# Fitting a minibinder to a Bacteroidales carrier domain

A surface that mixes exposed hydrocarbon with acidic side chains poses two problems at once: a binder has to cover the nonpolar part closely while leaving the nearby carboxylates either hydrated or paired. The target here, a carrier domain-containing protein from Bacteroidales, presented such a surface, built mostly from helices. The binder was an 80-residue miniprotein that approached it with two helices.

Target sequence: METKVLDILKDVFELDVVDESCSQENCAAWDSMGQLNLVAELEDIFDVSLEPEEIGSMKSYEDIVRILKSKGVE

Starting binder: SSPRARQRARLAALAVRLLKQTIEKKAGIRETYRRTGDAANARKELGKVPDPSAPLLDIVGKHYPDNAELVALAAKLKAQ

The predicted pose of the binder on its target:
């Protein structure tokens, strides 16, 4: 799961490098449209449906992993 | 259609879903507190929930200003 999340962040935000510190605060591409794009990819790759409150709290790599675990992703 | 056009349509559809869900959840919280007679607590509870309204409104205004469905949903969310 975690390796896939890093790959998604790298691809969606077009980053040269990505690590577990990735967040909205340090990633300029992670704006409103970037978030929508990220949600679309997470839902498709992990076969989940993210709720508005989960998306509203999703601001970092750590948040993504926490939310996906709560949806049953291993 | 092009890969870019398909992605734009895919993201528009996702935005429609999220706007509808956000509108419905806020209406449901208000209705619950309307039945209990505690309007002040309802406003407090709405403020505690992580809420994607501002980012969704930004997306519609910046990226889909000509999409009538998204514009209408954004207006409905603002009226909440």
């Amino acid at each position: 799961m975690e390796t896939k999340v890093l790959d998604i962040l790298k691809d969606v935000f077009e980053l040269d490098v990505v690590d577990e510190s990735c967040s909205q605060e340090n990633c300029a591409a992670w704006d409103s449209m970037g978030q929508l794009n990220l949600v679309a990819e997470l839902e498709d790759i992990f076969d989940v449906s993210l709720e508005p409150e989960e998306i509203g709290s999703m601001k970092s790599y750590e948040d993504i992993v926490r939310i996906l675990k709560s949806k049953g992703v291993e | 259609s092009s890969p870019r056009a398909r992605q734009r349509a895919r993201l528009a559809a996702l935005a429609v879903r999220l706007l509808k869900q956000t509108i419905e959840k806020k209406a449901g919280i208000r209705e619950t507190y309307r039945r209990t007679g505690d309007a002040a607590n309802a406003r407090k509870e709405l403020g505690k929930v992580p809420d994607p309204s501002a980012p969704l409104l930004d997306i519609v205004g910046k990226h889909y200003p000509d999409n009538a469905e998204l514009v209408a949903l954004a207006a409905k969310l603002k009226a909440q």

All structures and outcomes were computed, with each verdict resting on a score for the predicted interface and none on an experiment.

In the starting model, binder helix 1 laid L11 and L14 across a patch formed by target M33, L36, V39 and A40, while binder R10, R17 and K25 formed salt bridges with acidic side chains. Helix 2 ran from target P52 and E53 toward target S32 and M33. Each step was compared with the reference, meaning the best design up to that point. Below, target residues are always labelled as such, and all others belong to the binder.

## 1. A15G/D58T

This pair came out behind the starting design in the prediction and was dropped. In helix 2, D58 had hydrogen-bonded to target S32, whereas threonine made no lasting contact. In helix 1, A15 had only grazed target L36, and glycine lost even that. Either the missing hydrogen bond or glycine's tendency to loosen a helix could have been responsible.

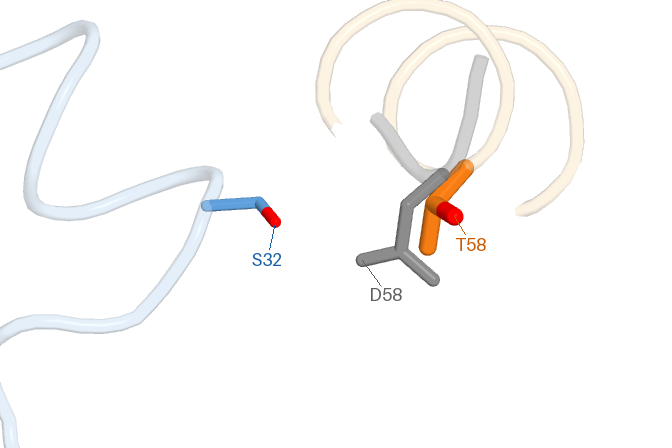
D58T beside target S32, with the old side chain in gray, the new one in orange and the target in blue. These views use one predicted model apiece and draw its polar contacts as dashes; the description keeps to bonds found in a majority of the models.

## 2. I59F/Y64N

Predicted binding was greatly reduced, and the start remained the reference. I59 in helix 2 had rested against target S32, M33 and L36, but phenylalanine reached only the methionine. Y64, in the following loop, lost its contact with target M33 on becoming asparagine, and L11 also left that residue. A rigid ring may have fitted poorly while the small amide uncovered nonpolar surface, although the two effects could not be separated.

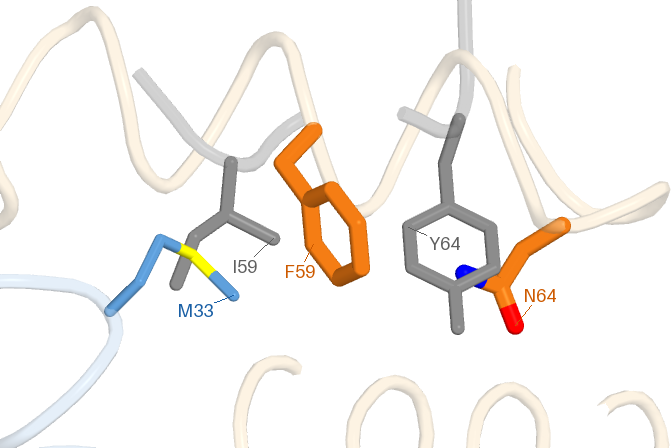
I59F/Y64N near target M33, with the old binder laid onto the new pose.

## 3. L11I/P50Y

The variant was inferior by the score and was set aside. Isoleucine at position 11 touched target M33, L36 and N37, just as leucine had. In helix 2, tyrosine at position 50 kept the contact with target G56 and exchanged target S57 for target P52. Elsewhere, binder P52 lost touch with target P52, and D58 lost its hydrogen bond, suggesting that helix 2 had shifted unfavorably.

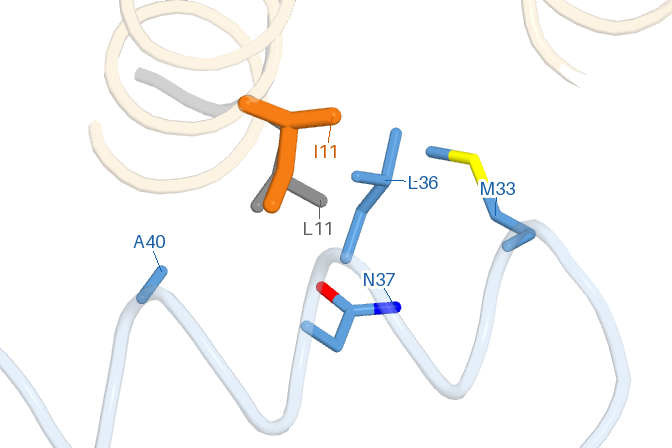
L11I with target M33, L36, N37 and A40.

## 4. V49Y/I59V

Together, these helix 2 mutations improved predicted binding, and the variant became the reference. Tyrosine at position 49 lay against target E53, as valine had, but offered a broader surface and a hydroxyl group. The smaller valine at position 59 retained target S32 and M33, though in this model it no longer reached target L36. No new partner appeared, so the contacts did not readily explain the gain or assign it to either mutation.

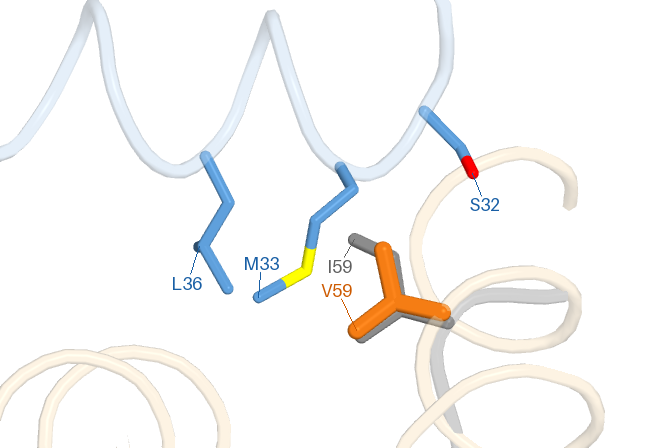
I59V with target S32, M33 and L36.

## 5. Q21F

Q21F was predicted to bind more weakly than the new reference and was not kept. This helix 1 glutamine had touched target P52, and the ring reached target E51 as well. However, K25, one turn along, lost its salt bridge to target E51 and its packing against target P52 and E53. The phenylalanine may have displaced a good charge partner from the acidic edge.

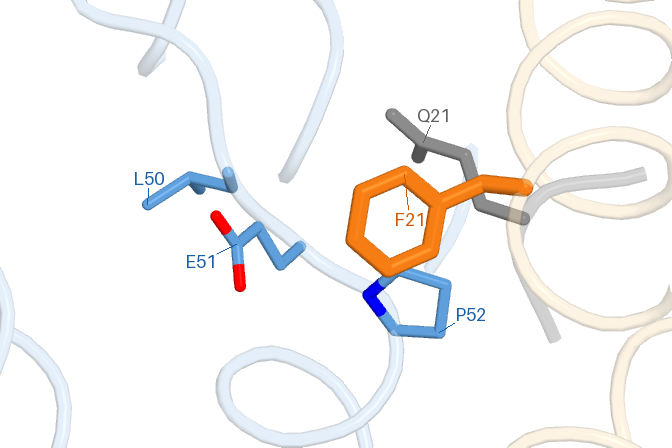
Q21F with target L50, E51 and P52.

## 6. P55M

P55M came out ahead in the prediction and was carried forward alongside V49Y/I59V. Proline at this helix 2 position had touched only target S32, while the longer, flexible methionine also reached target Q35. On helix 1, L18 and T22 settled against target P52, and K25 against target E51. The gain belonged to this one mutation, and plausibly arose from extra reach, from restoring the backbone NH that proline lacks, or from both.

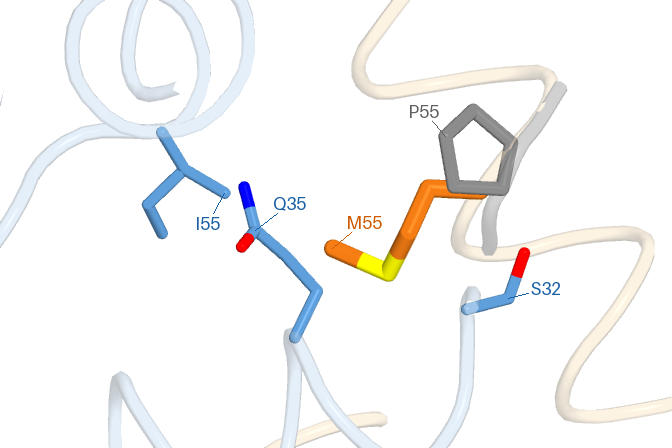
P55M with target S32, Q35 and I55.

## 7. A15V

Predicted binding was essentially unchanged, so alanine stayed. Valine made a fuller contact with target L36. In exchange, V59, which touched that leucine in the current reference, lost it, and both L11 and Y64 came away from target M33. The added bulk seemed to redistribute the packing without improving it.

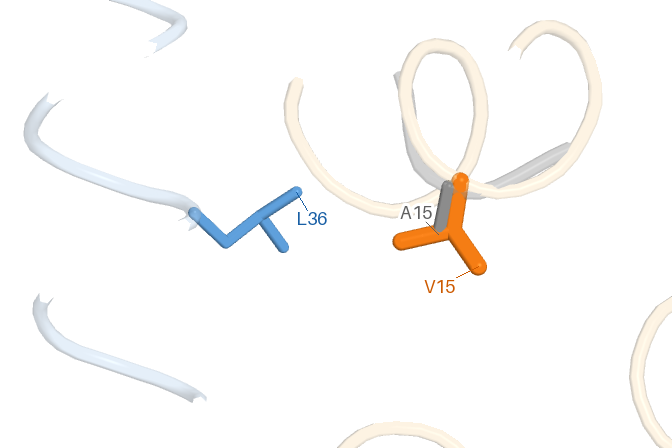
A15V beside target L36.

## 8. D51E

By the score, D51E was about level with the reference, and it was not adopted. Both acids at this helix 2 position lay against target G56 and formed a salt bridge with target K59. A flexible lysine could presumably accommodate one extra methylene in its partner.

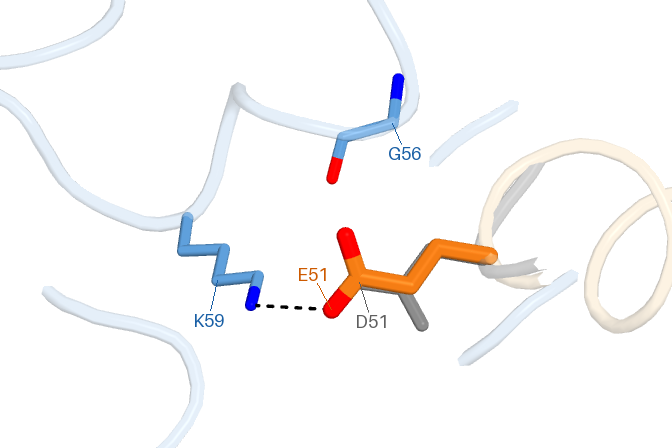
D51E with target G56 and K59.

## 9. R17Y

This mutation made no clear difference to predicted binding, and the reference stood. From helix 1, R17 had formed a salt bridge with target E43 and a hydrogen bond to the backbone of target L50. Tyrosine merely brushed target S49. The contacts alone would have suggested a loss, but exposed polar pairs may contribute little once the cost of shedding water is paid.

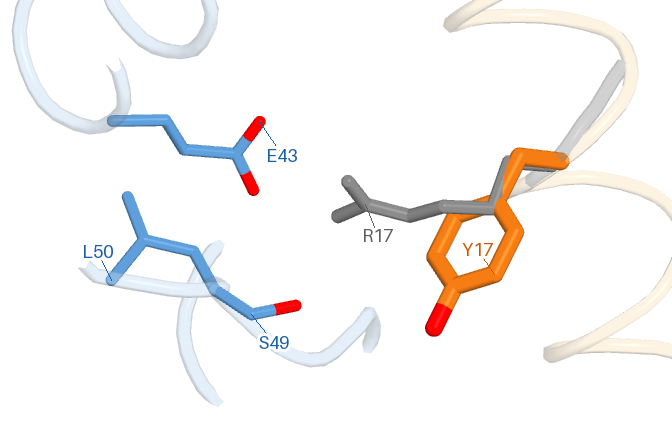
R17Y with target E43, S49 and L50.

## 10. D51Y/V59Q

The double mutant fell behind in the prediction and was discarded. Y51 hydrogen-bonded to target Q24 and leaned on target G56 and K59, but could not keep the salt bridge. Q59 hydrogen-bonded to target S32 and the backbone of target M33, while L11 and Y64 lost contact with that methionine. The new hydrogen bonds apparently failed to repay the lost charge pair, the placement of an amide among nonpolar groups, or both.

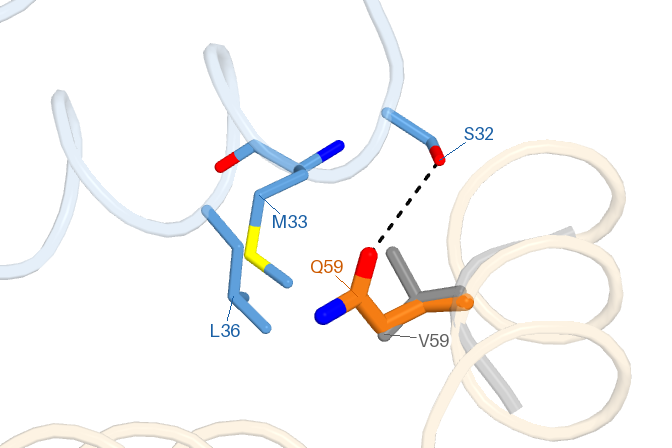
V59Q with target S32, M33 and L36.

## 11. Q21V/M55Y

Weaker binding was predicted for this pair, and neither mutation was retained. V21 still touched target P52, and Y55 added target I55 to the methionine's partners. Around them, R17 lost its backbone hydrogen bond, K25 its packing against target E51, and V59 its contact with target L36. The stiff ring may have propped the surfaces apart, or the β-branched valine may have suited helix 1 less well.

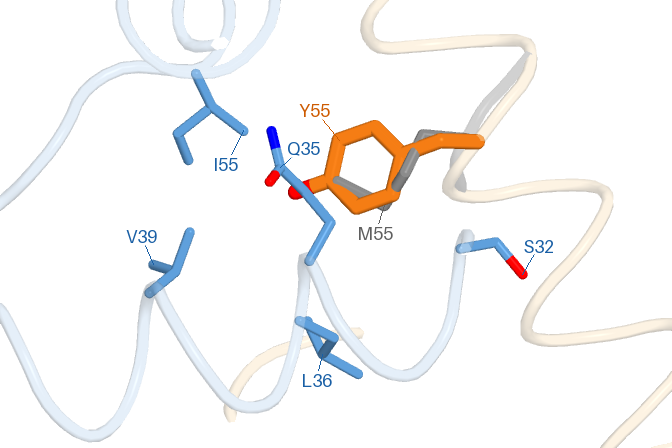
M55Y with target S32, Q35, L36, V39 and I55.

## 12. K20R/P52V

The prediction was close to a tie, leaving the reference in place. Neither lysine nor arginine at position 20 of helix 1 engaged the target consistently. In helix 2, valine at position 52 kept target P52 as a partner and traded target G56 for target I55. M55 gained target L36, but L18 and T22 left target P52, so gains and losses may have cancelled.

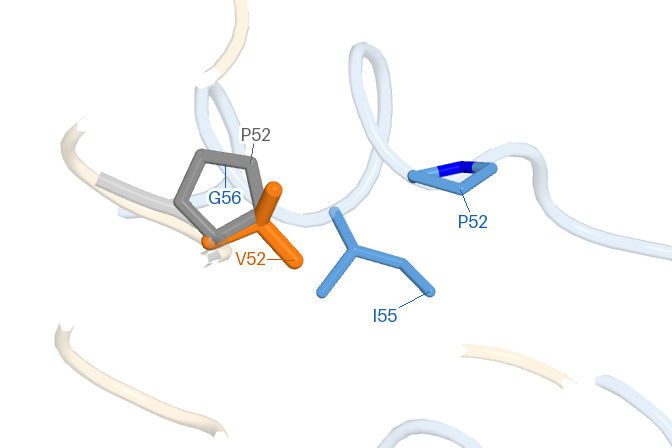
Binder P52V with target P52, I55 and G56.

## 13. P52I/H63Y

Predicted binding again stayed about the same, and the pair was not taken forward. I52 touched target P52 and I55, much as valine had, with similar shifts around it. Further along helix 2, tyrosine at position 63 covered target M33 as histidine had done. Either ring appeared adequate beside the methionine.

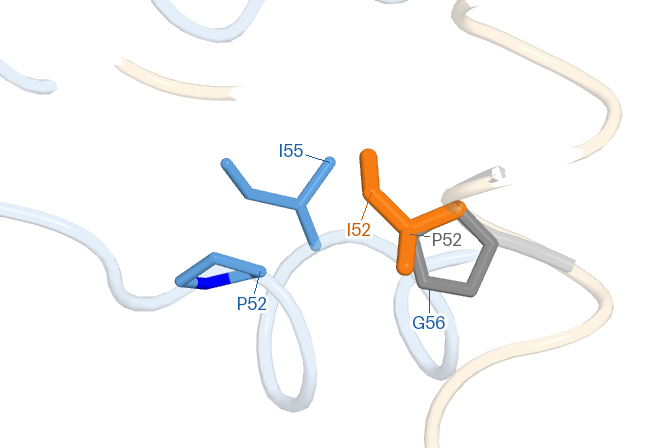
Binder P52I with target P52, I55 and G56.

## 14. D58G

D58G proved inferior by the score, so aspartate was kept. Glycine could not supply the side-chain hydrogen bond to target S32 and scarcely touched it. Farther away, L18 and T22 lost target P52, and R10 lost its packing against target A40. Unlike step 1, this step isolated position 58, although the penalty could have reflected a more flexible helix as well as the missing bond.

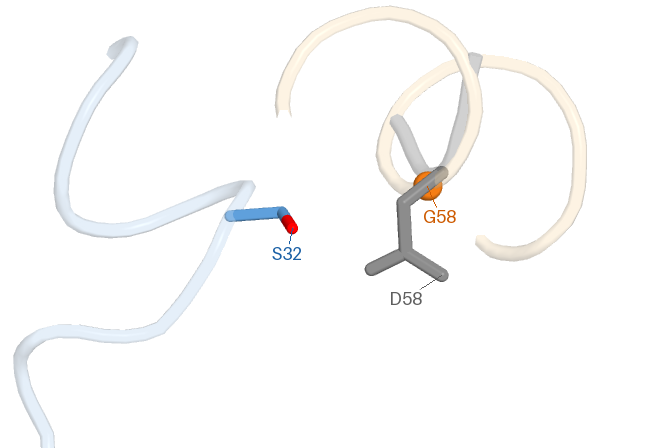
D58G beside target S32.

## 15. Y49V/P52A

These mutations reduced predicted binding and were dropped. In the reference, Y49 lay against target P52 and E53 and hydrogen-bonded to the glutamate, which valine hardly reached. A52 touched target P52 and I55 and made a main-chain hydrogen bond to that proline. Since other replacements at binder position 52 had been tolerated, losing the tyrosine was the likelier cause, though alanine was never tested alone.

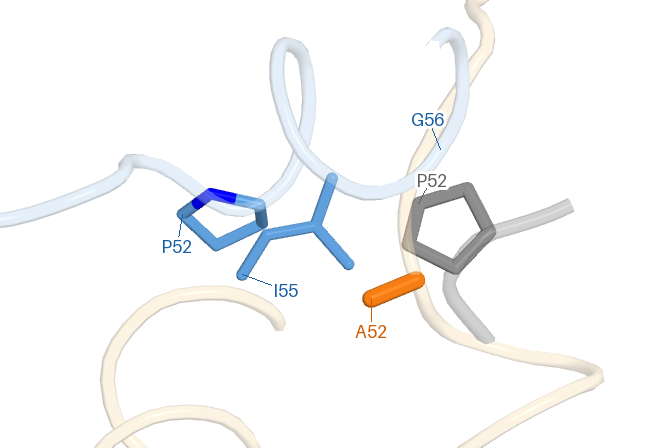
Binder P52A with target P52, I55 and G56.

## 16. L14W

The tryptophan variant was predicted to bind more weakly, and leucine remained. L14 had sat among target L36, V39 and A40. The indole kept only the alanine and otherwise lay against target E43, while neighboring R10, R17 and L18 each lost an interaction. It was probably too large for the nonpolar space that leucine filled.

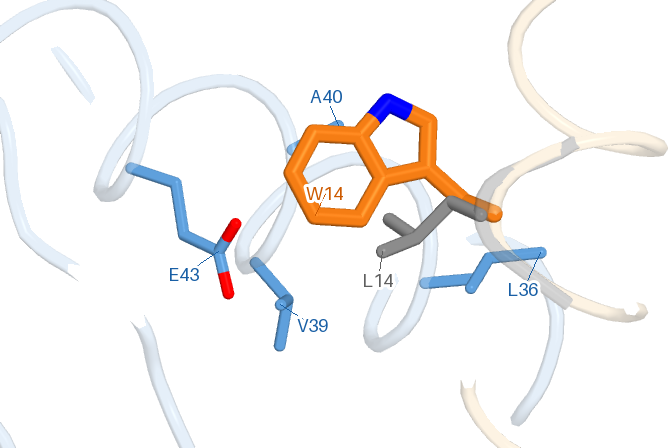
L14W with target L36, V39, A40 and E43.

## 17. K48S/D58R

This helix 2 pair came out behind in the prediction, and the reference was unchanged. K48 had rested against target E53, which serine did not reach. Arginine at position 58 only skimmed target S32 and lost the hydrogen bond. That agreed with the other replacements of D58, but removing a lysine near an acidic surface may also have contributed.

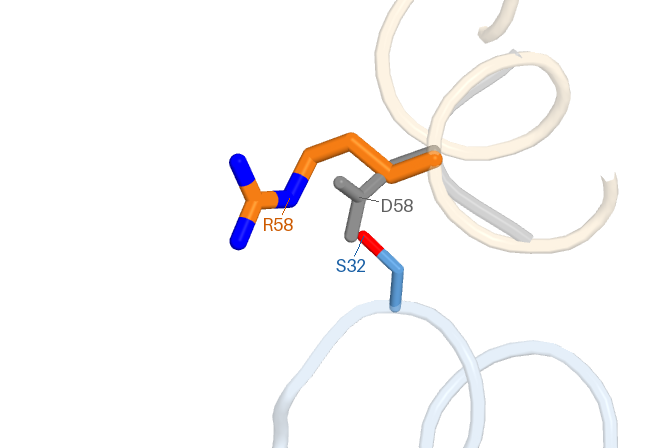
D58R beside target S32.

## The resulting design

The best design overall was the one from step 6, carrying V49Y/P55M/I59V. It was predicted to bind far more tightly than the start.

Final binder: SSPRARQRARLAALAVRLLKQTIEKKAGIRETYRRTGDAANARKELGKYPDPSAMLLDVVGKHYPDNAELVALAAKLKAQ

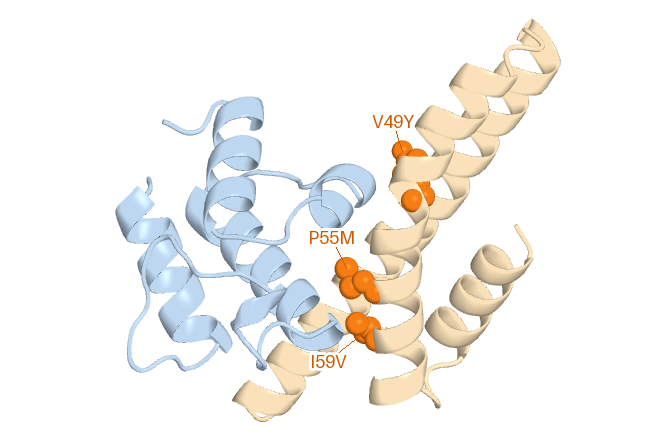
The whole final complex, with the target in pale blue, the binder in pale orange and the side chains that differ from the start as orange spheres.

## What this target wanted from a binder

The predictions favored moderately sized aliphatic side chains over the patch around target M33 and L36. L11, L14 and V59 filled this role, with the rings of H63 and Y64 flanking the methionine. Tryptophan at position 14 was disfavored on its own, and phenylalanine or glutamine at position 59 appeared only in losing pairs.

Along helix 2, the models preferred methionine to proline at position 55, the only gain traced to a single mutation. They also supported tyrosine at position 49, beside target P52 and E53, although that evidence came from paired mutations. Position 58 appeared to need a short hydrogen-bond acceptor such as aspartate for target S32, since every variant that replaced it fell behind.

At the charged edges, the favored design kept Q21 next to K25, which paired with target E51 and E53, and an acid at position 51 facing target K59. Either acid served there, and positions 17, 20, 52 and 63 also tolerated some change. The predictions argued against glycine in the contacting helices, polar groups in the nonpolar patch, and large rings that gained a contact while costing their neighbors others.